Engineer: The target is a DUF6916 domain-containing protein from Alphaproteobacteria: MTALSLSDFTAGAVYDVAAGDAVFPLTLDRVQALADSGREGGAFRLEFVGPDAPVLPQAIYRFAGAGDAHEIFIVPIARDAGGVRYEAVFY

The starting binder is a nanobody of 117 residues: EVQLVESGGGLVQPGRSLTLSCAASGSISDYDAMGWYRQAPGKQRELVAAIVGGRTNYADSVKGRFTISRDNAKNSIYLQMNSLRPEDTALYYCARIVNSYGFDIYWGQGTQVTVSS

Predicted complex (target, then binder):
């Protein structure tokens, strides 16, 4: 099992995010490298954009994309007419 | 191996306030996702507040009443609980939430909060 790295994420990719019985499409909008923390796979943050409603509460969700599914902790950071923005930090 | 130690729990009357503290054994940074979970008897453990990158998020049931804060110089996070209700009765856990191969949550031992007349 290999630690997730920045190269595992491509801006523009759409993930099916499971929340209870529902699935929501979240688009990876931004990938940002962070200063080295010592983490295997490097330090980085991701910003996702999802539907305007509902706002997914802070929690760990299963993200399913083209490859393996991953469980990722995200927090909502903004909401506007374009949707809800979420942050995931790998640090 | 960061260890988390909670304190500040107790028995209080409805409408009163408590502050929970959580001391970490190692350095914590603004990018570390830290949170408070609670578990009432017979219920699943739920995340009530989280802080990461200077951003705070709350469960709807506590929004406006609870405040999470971080003091990196003291390697500590806090939960200010105001206007306590009987339904806030639970074992409260400090947690470090780490995105890794999936996710990992590192727990403290918990501190009991009981809100009763």
């Amino acid at each position: 099992m290999t630690a997730l790295s920045l190269s595992d994420f491509t801006a523009g990719a759409v993930y099916d995010v499971a929340a209870g019985d529902a699935v929501f499409p979240l688009t990876l909008d931004r990938v940002q490298a962070l200063a080295d923390s010592g983490r295997e796979g490097g330090a980085f943050r991701l910003e996702f954009v999802g539907p305007d409603a509902p706002v997914l509460p802070q929690a760990i969700y299963r993200f399913a994309g083209a490859g393996d599914a991953h469980e990722i902790f995200i927090v909502p950071i903004a909401r506007d007419a374009g949707g809800v923005r979420y942050e995931a930090v790998f640090y | 191996e960061v260890q988390l130690v909670e304190s500040g729990g107790g028995l209080v009357q409805p409408g009163r306030s408590l502050t929970l503290s959580c001391a970490a054994s190692g350095s914590i940074s603004d990018y570390d996702a830290m949170g408070w979970y609670r578990q009432a008897p017979g219920k699943q453990r739920e995340l009530v507040a989280a802080i990461v990158g200077g951003r705070t998020n709350y469960a709807d049931s506590v929004k406006g009443r609870f405040t999470i804060s971080r003091d990196n110089a003291k390697n500590s996070i806090y939960l200010q609980m105001n206007s306590l209700r009987p339904e806030d009765t639970a074992l409260y856990y400090c947690a470090r939430i780490v995105n890794s191969y999936g996710f990992d949550i590192y727990w403290g031992q918990g501190t009991q909060v009981t809100v009763s007349s």

Where do they meet?

Analyst: The structures and binding outcomes here are all computed predictions, with nothing measured experimentally. Numbering is sequential along each chain, not by an antibody scheme.

The site lies mostly on target strands, where I60, F73, V75, I77 and V89 offer a hydrophobic surface, with loop residues such as R39, Q58 and Y91 alongside. Binder A33, L47, I97 and N99 gather around target F73. CDR1 rests against target Y91, CDR2 covers V75 to I77, and CDR3 reaches I60, E71 and the target's N-terminus.

Engineer: Say we engineer A50M, R55S and S100G into the binder. Gain, loss, or no real change in binding?

Analyst: A predicted loss. In the starting design, binder R55 lies against target I77 and forms a salt bridge with E87, while binder A50 and S100 only graze the surface. The variant has no reliable placement, and the mutations cannot be judged separately. The start remains our baseline.

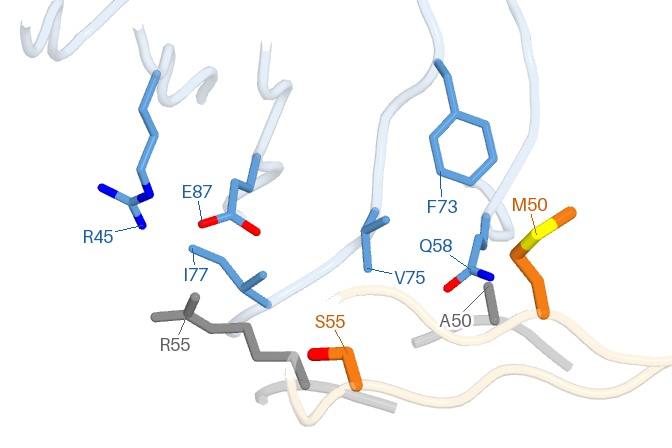
R55S and A50M are shown near target Q58, F73, I77 and E87, with old side chains gray, new ones orange and target residues blue. Dashes in these pictures mark polar contacts in a single prediction; the discussion ignores those that don't recur across predictions.

Engineer: Is complex formation favoured or disfavoured by S100D?

Analyst: Favoured, in the prediction. The CDR3 serine only brushes target L4, R39 and F90, whereas aspartate forms a salt bridge with R39, which probably explains the gain. Next door, binder Y101 trades packing on target T2 and A3 for L4, and adds hydrogen bonds to D68 and H70. S100D joins the baseline.

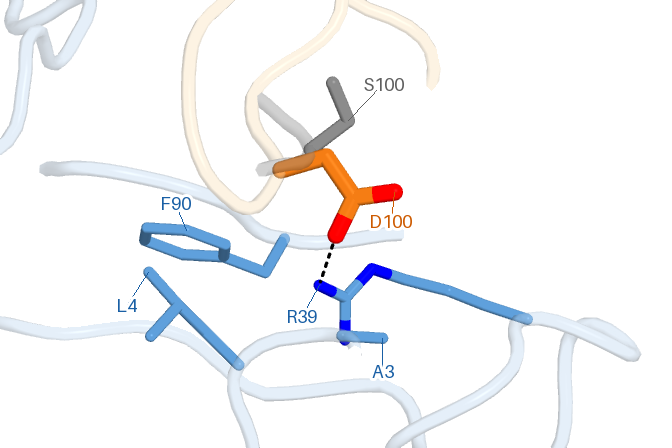
S100D is shown with target A3, L4, R39 and F90.

Engineer: Is N99S favourable or unfavourable for binding?

Analyst: Strongly unfavourable, as modelled. N99 in CDR3 nestles against target I72, F73 and F90 and hydrogen bonds to the backbone of F73 and V89. With serine, no dependable complex emerges, plausibly because it is too short to bridge those strands. N99 stays.

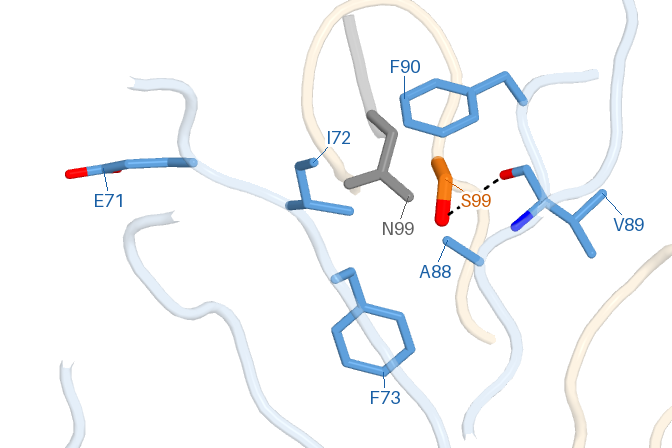
N99S is shown with target I72, F73, V89 and F90.

Engineer: Suppose we introduce N57Y. Gain, loss, or no real change?

Analyst: A large predicted loss. N57 in CDR2 fits against target Q58 and P76, with a backbone hydrogen bond to Q58. A tyrosine ring may be too bulky there, though the variant's position is too uncertain to confirm that. We keep N57.

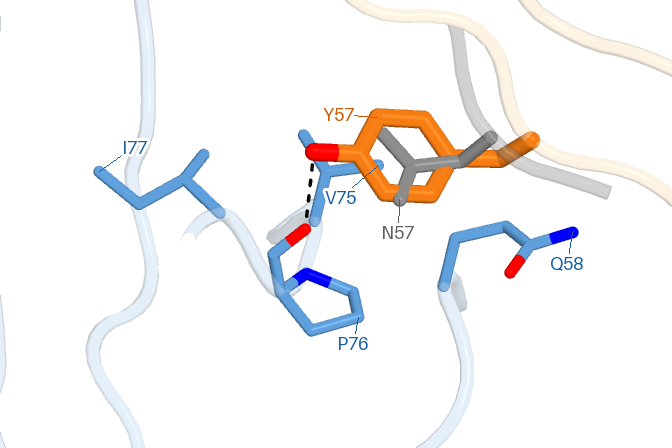
N57Y is shown with target Q58, V75, P76 and I77.

Engineer: Do V52N, R55K and N57Q together favour or disfavour the complex?

Analyst: They are predicted to disfavour it heavily, so the baseline stands. Binder V52 covers target V75 and V89, a greasy patch that should suit asparagine poorly. The other CDR2 mutations keep their chemical class but alter their reach toward target E87 and Q58. No trustworthy arrangement results, and the blame cannot be divided.

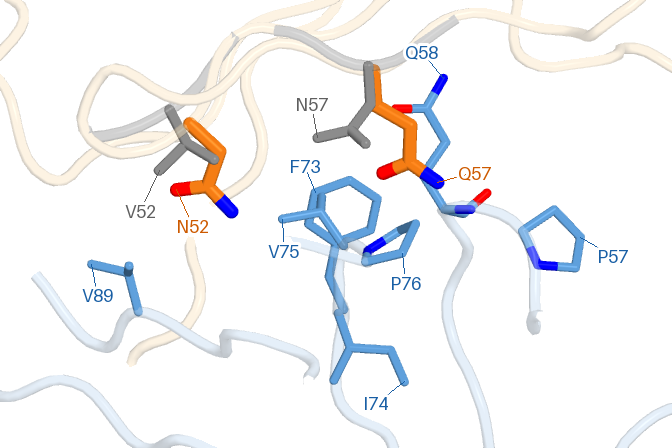
N57Q and V52N are overlaid on the baseline pose near target Q58, V75, P76 and V89.

Engineer: Tell me whether F103A is favourable or unfavourable.

Analyst: Neither; it looks neutral in the prediction. F103 in CDR3 leans on target I60 and E71. Alanine still reaches I60, touches I72 and makes a backbone-to-backbone hydrogen bond with E71. Elsewhere, binder D100 gains a backbone hydrogen bond to target R39, while binder Y101 loses its bond to target D68. These and other shifts seem to cancel, and the baseline keeps F103.

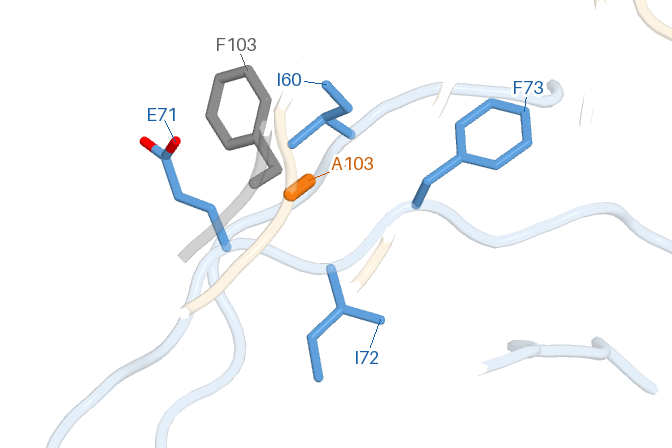
F103A is shown with target I60, E71, I72 and F73.

Engineer: Say we put in G102K. Gain, loss, or no real change?

Analyst: A large computed loss. G102 in CDR3 just skims target E71, and with lysine the binder cannot be placed reliably. Opposite charges might seem a good match, so simple charge pairing does not explain this. The mutation is dropped.

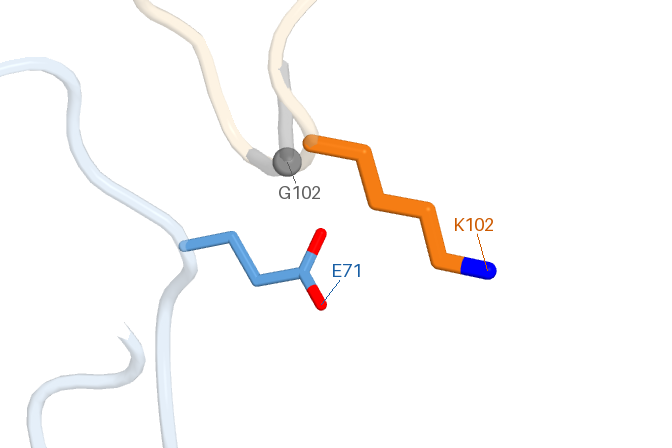
G102K is shown beside target E71.

Engineer: Is complex formation favoured or disfavoured by R55Q?

Analyst: Sharply disfavoured, by prediction. Although binder R55 sits near the like-charged target R45, it offers packing on I77 and a salt bridge to E87. Glutamine is smaller and neutral and may replace neither, but there is no credible pose to inspect. The baseline is unchanged.

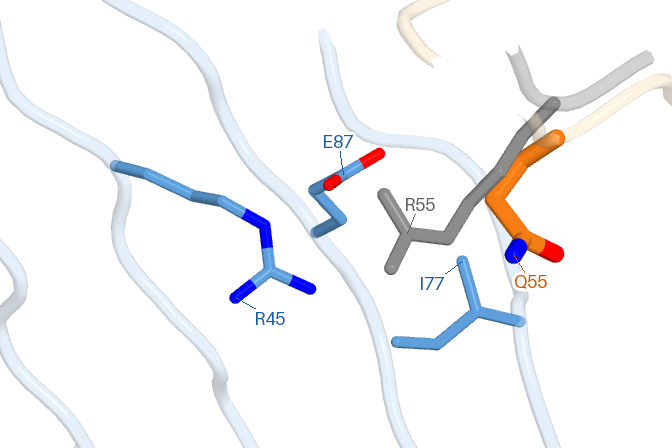
R55Q is shown with target R45, I77 and E87.

Engineer: Is G102L favourable or unfavourable?

Analyst: Unfavourable for predicted binding. Where glycine lightly meets target E71, leucine finds no lasting partner, and binder Y101 loses its contact with target M1. The added hydrophobic bulk seems to disturb the loop for no return, so it is not kept.

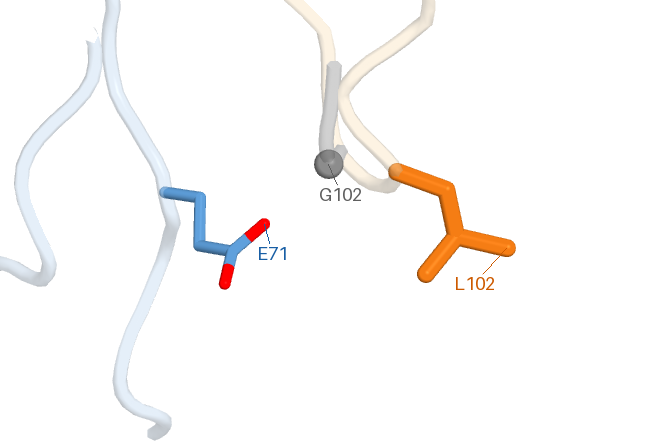
G102L is shown beside target E71.

Engineer: Suppose we combine Y31N, A33L and I97V. Gain, loss, or no real change?

Analyst: A large loss is predicted, and none is kept. In the baseline, binder Y31 spreads over target L34, V89 and Y91, while binder A33 and I97 meet target F73. The variant has no well-defined docking. Losing the aromatic ring or reshaping the fit around F73 could each be responsible.

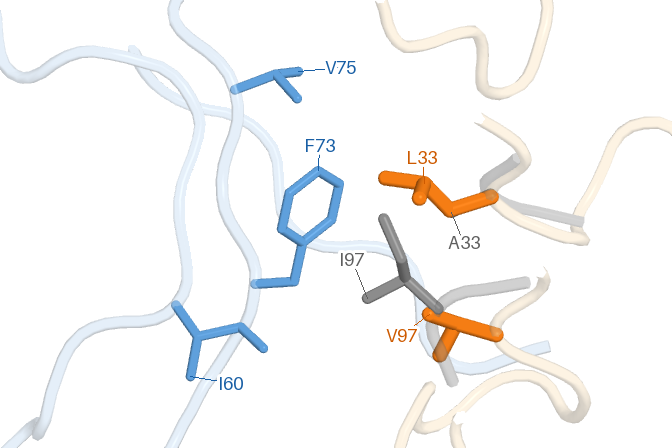
A33L and I97V are overlaid on the baseline pose near target I60, F73 and V75.

Engineer: Is the complex favoured or disfavoured by D32S, A33P and D100S?

Analyst: Strongly disfavoured, as computed. CDR1 contacts change little: residue 32 still grazes target Y91, and proline still meets F73. D100S gives up the salt bridge to target R39, and binder Y101 loses its contacts with target L4, D68 and H70. Undoing the earlier gain probably contributes, though the CDR1 mutations may add a cost. The baseline holds.

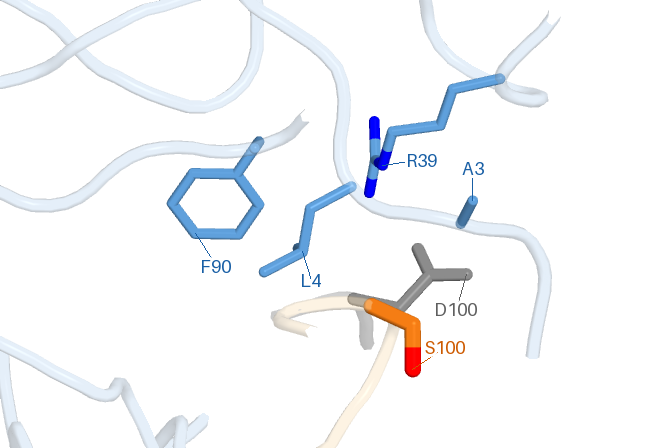
D100S is shown with target A3, L4, R39 and F90.

Engineer: Are R55Y, D100W and G102H together favourable or unfavourable?

Analyst: Very unfavourable, in the prediction. The baseline's salt bridges to target E87 and R39 both become impossible, and a ring replaces the glycine beside target E71. With no convincing structure for the variant, I cannot tell which mutation matters most. We stay with the baseline.

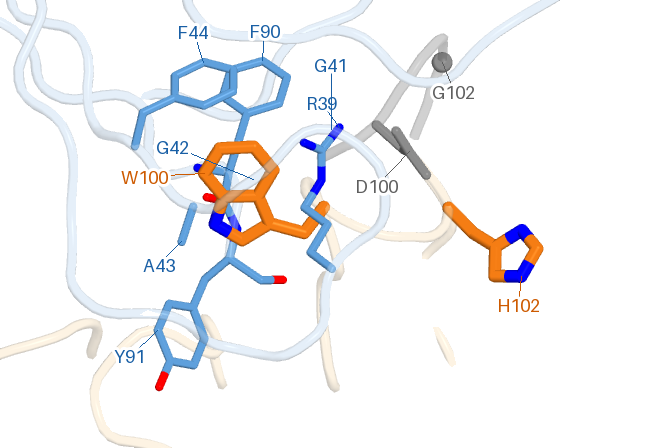
D100W and G102H are overlaid on the baseline pose near target R39, F44, F90 and Y91.

Engineer: Say we build in A33L, N57Q and I97P. Gain, loss, or no real change?

Analyst: A large modelled loss, so all are set aside. Binder A33 and I97 normally flank target F73, and binder N57 lies against target Q58 and P76. The new contacts are unresolved. Leucine might crowd F73, glutamine might overreach, and proline might distort the base of CDR3, but none is tested alone.

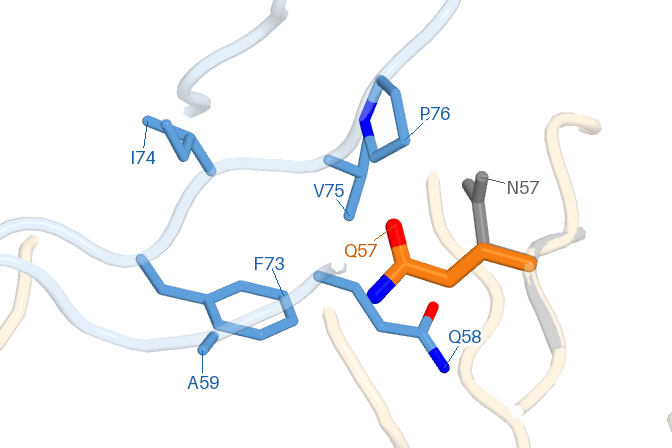
N57Q is overlaid on the baseline pose near target Q58, V75 and P76.

Engineer: Do A33P, D100S and F103A favour or disfavour complex formation?

Analyst: They disfavour it, according to the prediction. Proline keeps the contact with target F73, and alanine again meets I60, I72 and the backbone of E71. Serine exchanges the salt bridge for backbone hydrogen bonds with target L4 and R39, while binder Y101 loses its bonds to target D68 and H70. The new contacts apparently fall short of compensating, and the baseline remains.

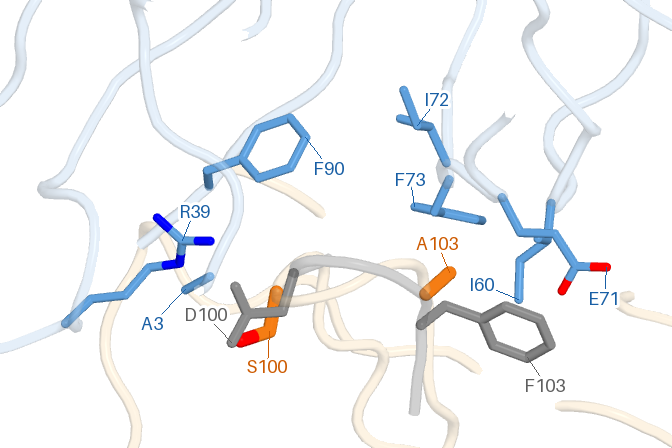
D100S and F103A are shown with target R39, I60, E71 and I72.

Engineer: State whether I105L is favourable or unfavourable.

Analyst: Highly unfavourable for computed binding. I105 in CDR3 rests on target I60, and the leucine variant has no secure placement. Both side chains are hydrophobic and equal in size, so branching may matter, although that contact hardly explains so large an effect. I105 stays.

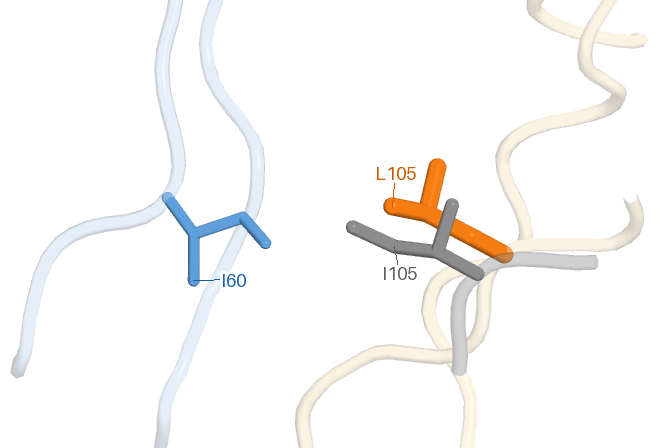
I105L is shown beside target I60.

Engineer: Suppose we make R55Y, G102D and F103V. Gain, loss, or no real change?

Analyst: A large predicted gain, and all three enter the baseline. Tyrosine gives up the salt bridge but lies against target I77 and E87, without a positive charge near R45. Where glycine hardly touches target E71, aspartate packs against it and hydrogen bonds to its backbone, despite their like charges. Valine keeps the contacts with target I60 and E71 and adds I72 and F73. The backbone hydrogen bond to target Q58 also passes from binder N57 to Y58. A closer fit along the strands is a plausible reason, but the credit belongs to the set.

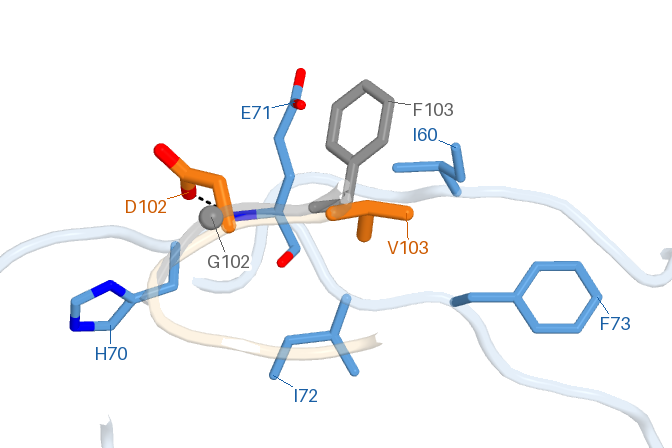
F103V and G102D are shown with target I60, E71, I72 and F73.

Engineer: Is complex formation favoured or disfavoured by I105E?

Analyst: Greatly disfavoured, as predicted. Isoleucine gives target I60 a hydrophobic partner, whereas glutamate brings a charge and leaves the binding geometry uncertain. Since leucine also fares badly, this position seems to need isoleucine's shape as well as its nonpolar character. We retain I105.

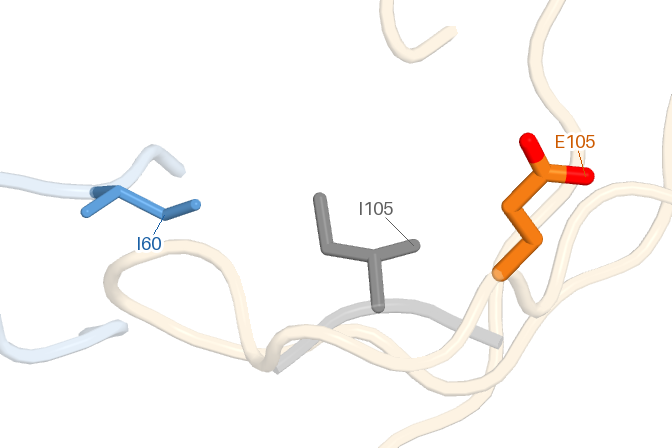
I105E is overlaid on the baseline pose beside target I60.

Engineer: Is N99Q favourable or unfavourable?

Analyst: Strongly unfavourable, by prediction, so N99 stays. Glutamine preserves the hydrogen bonds to the backbone of target F73 and V89 and gains a backbone bond to R39, but no longer packs against I72. Binder A33 leaves target F73, and binder Y58 and Y101 lose backbone hydrogen bonds, while binder S29 and N57 gain bonds. These mixed changes do not fully explain the drop. With serine also poor, asparagine's length may be what fits.

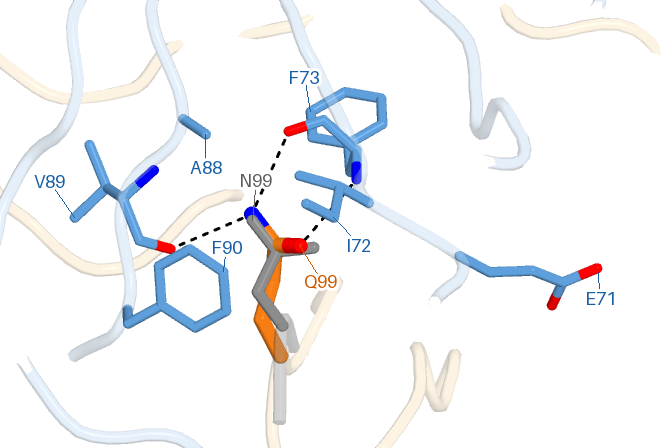
N99Q is shown with target I72, F73, V89 and F90.

Engineer: Which design ranks highest overall?

Analyst: The variant carrying R55Y, S100D, G102D and F103V, which has a confidently modelled interface and far better predicted binding than the start: EVQLVESGGGLVQPGRSLTLSCAASGSISDYDAMGWYRQAPGKQRELVAAIVGGYTNYADSVKGRFTISRDNAKNSIYLQMNSLRPEDTALYYCARIVNDYDVDIYWGQGTQVTVSS

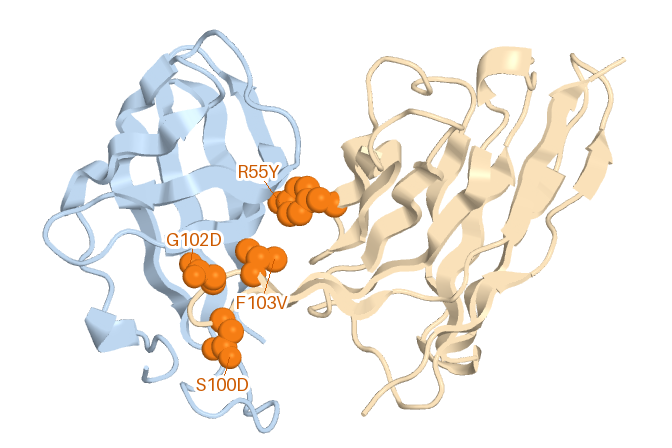
The whole final complex is shown with the target pale blue, the binder pale orange and side chains that differ from the start as orange spheres.

Engineer: What does this target want from a binder?

Analyst: The predictions favour closely fitted cover for its hydrophobic strands: binder A33, L47 and I97 around target F73, binder Y31 and V52 around target V89, and isoleucine at binder 105 against target I60. Of those, only I105 is tested alone. They also favour asparagine at binder 99 to bond with the strand backbones, the compact N57 beside target Q58, and aspartate at binder 100 to pair with target R39. Binder Y55, D102 and V103 are favoured as a group, supplying a ring on target I77, a hydrogen bond to the backbone of E71, and a small branched side chain by I60 and F73.

The predictions argue against changing the length of binder 99, and against tyrosine at 57, glutamine at 55, lysine or leucine at 102, and leucine or glutamate at 105. Even conservative mutations can be costly on this surface, and a nearby charge is a poor guide unless the side chain also fits.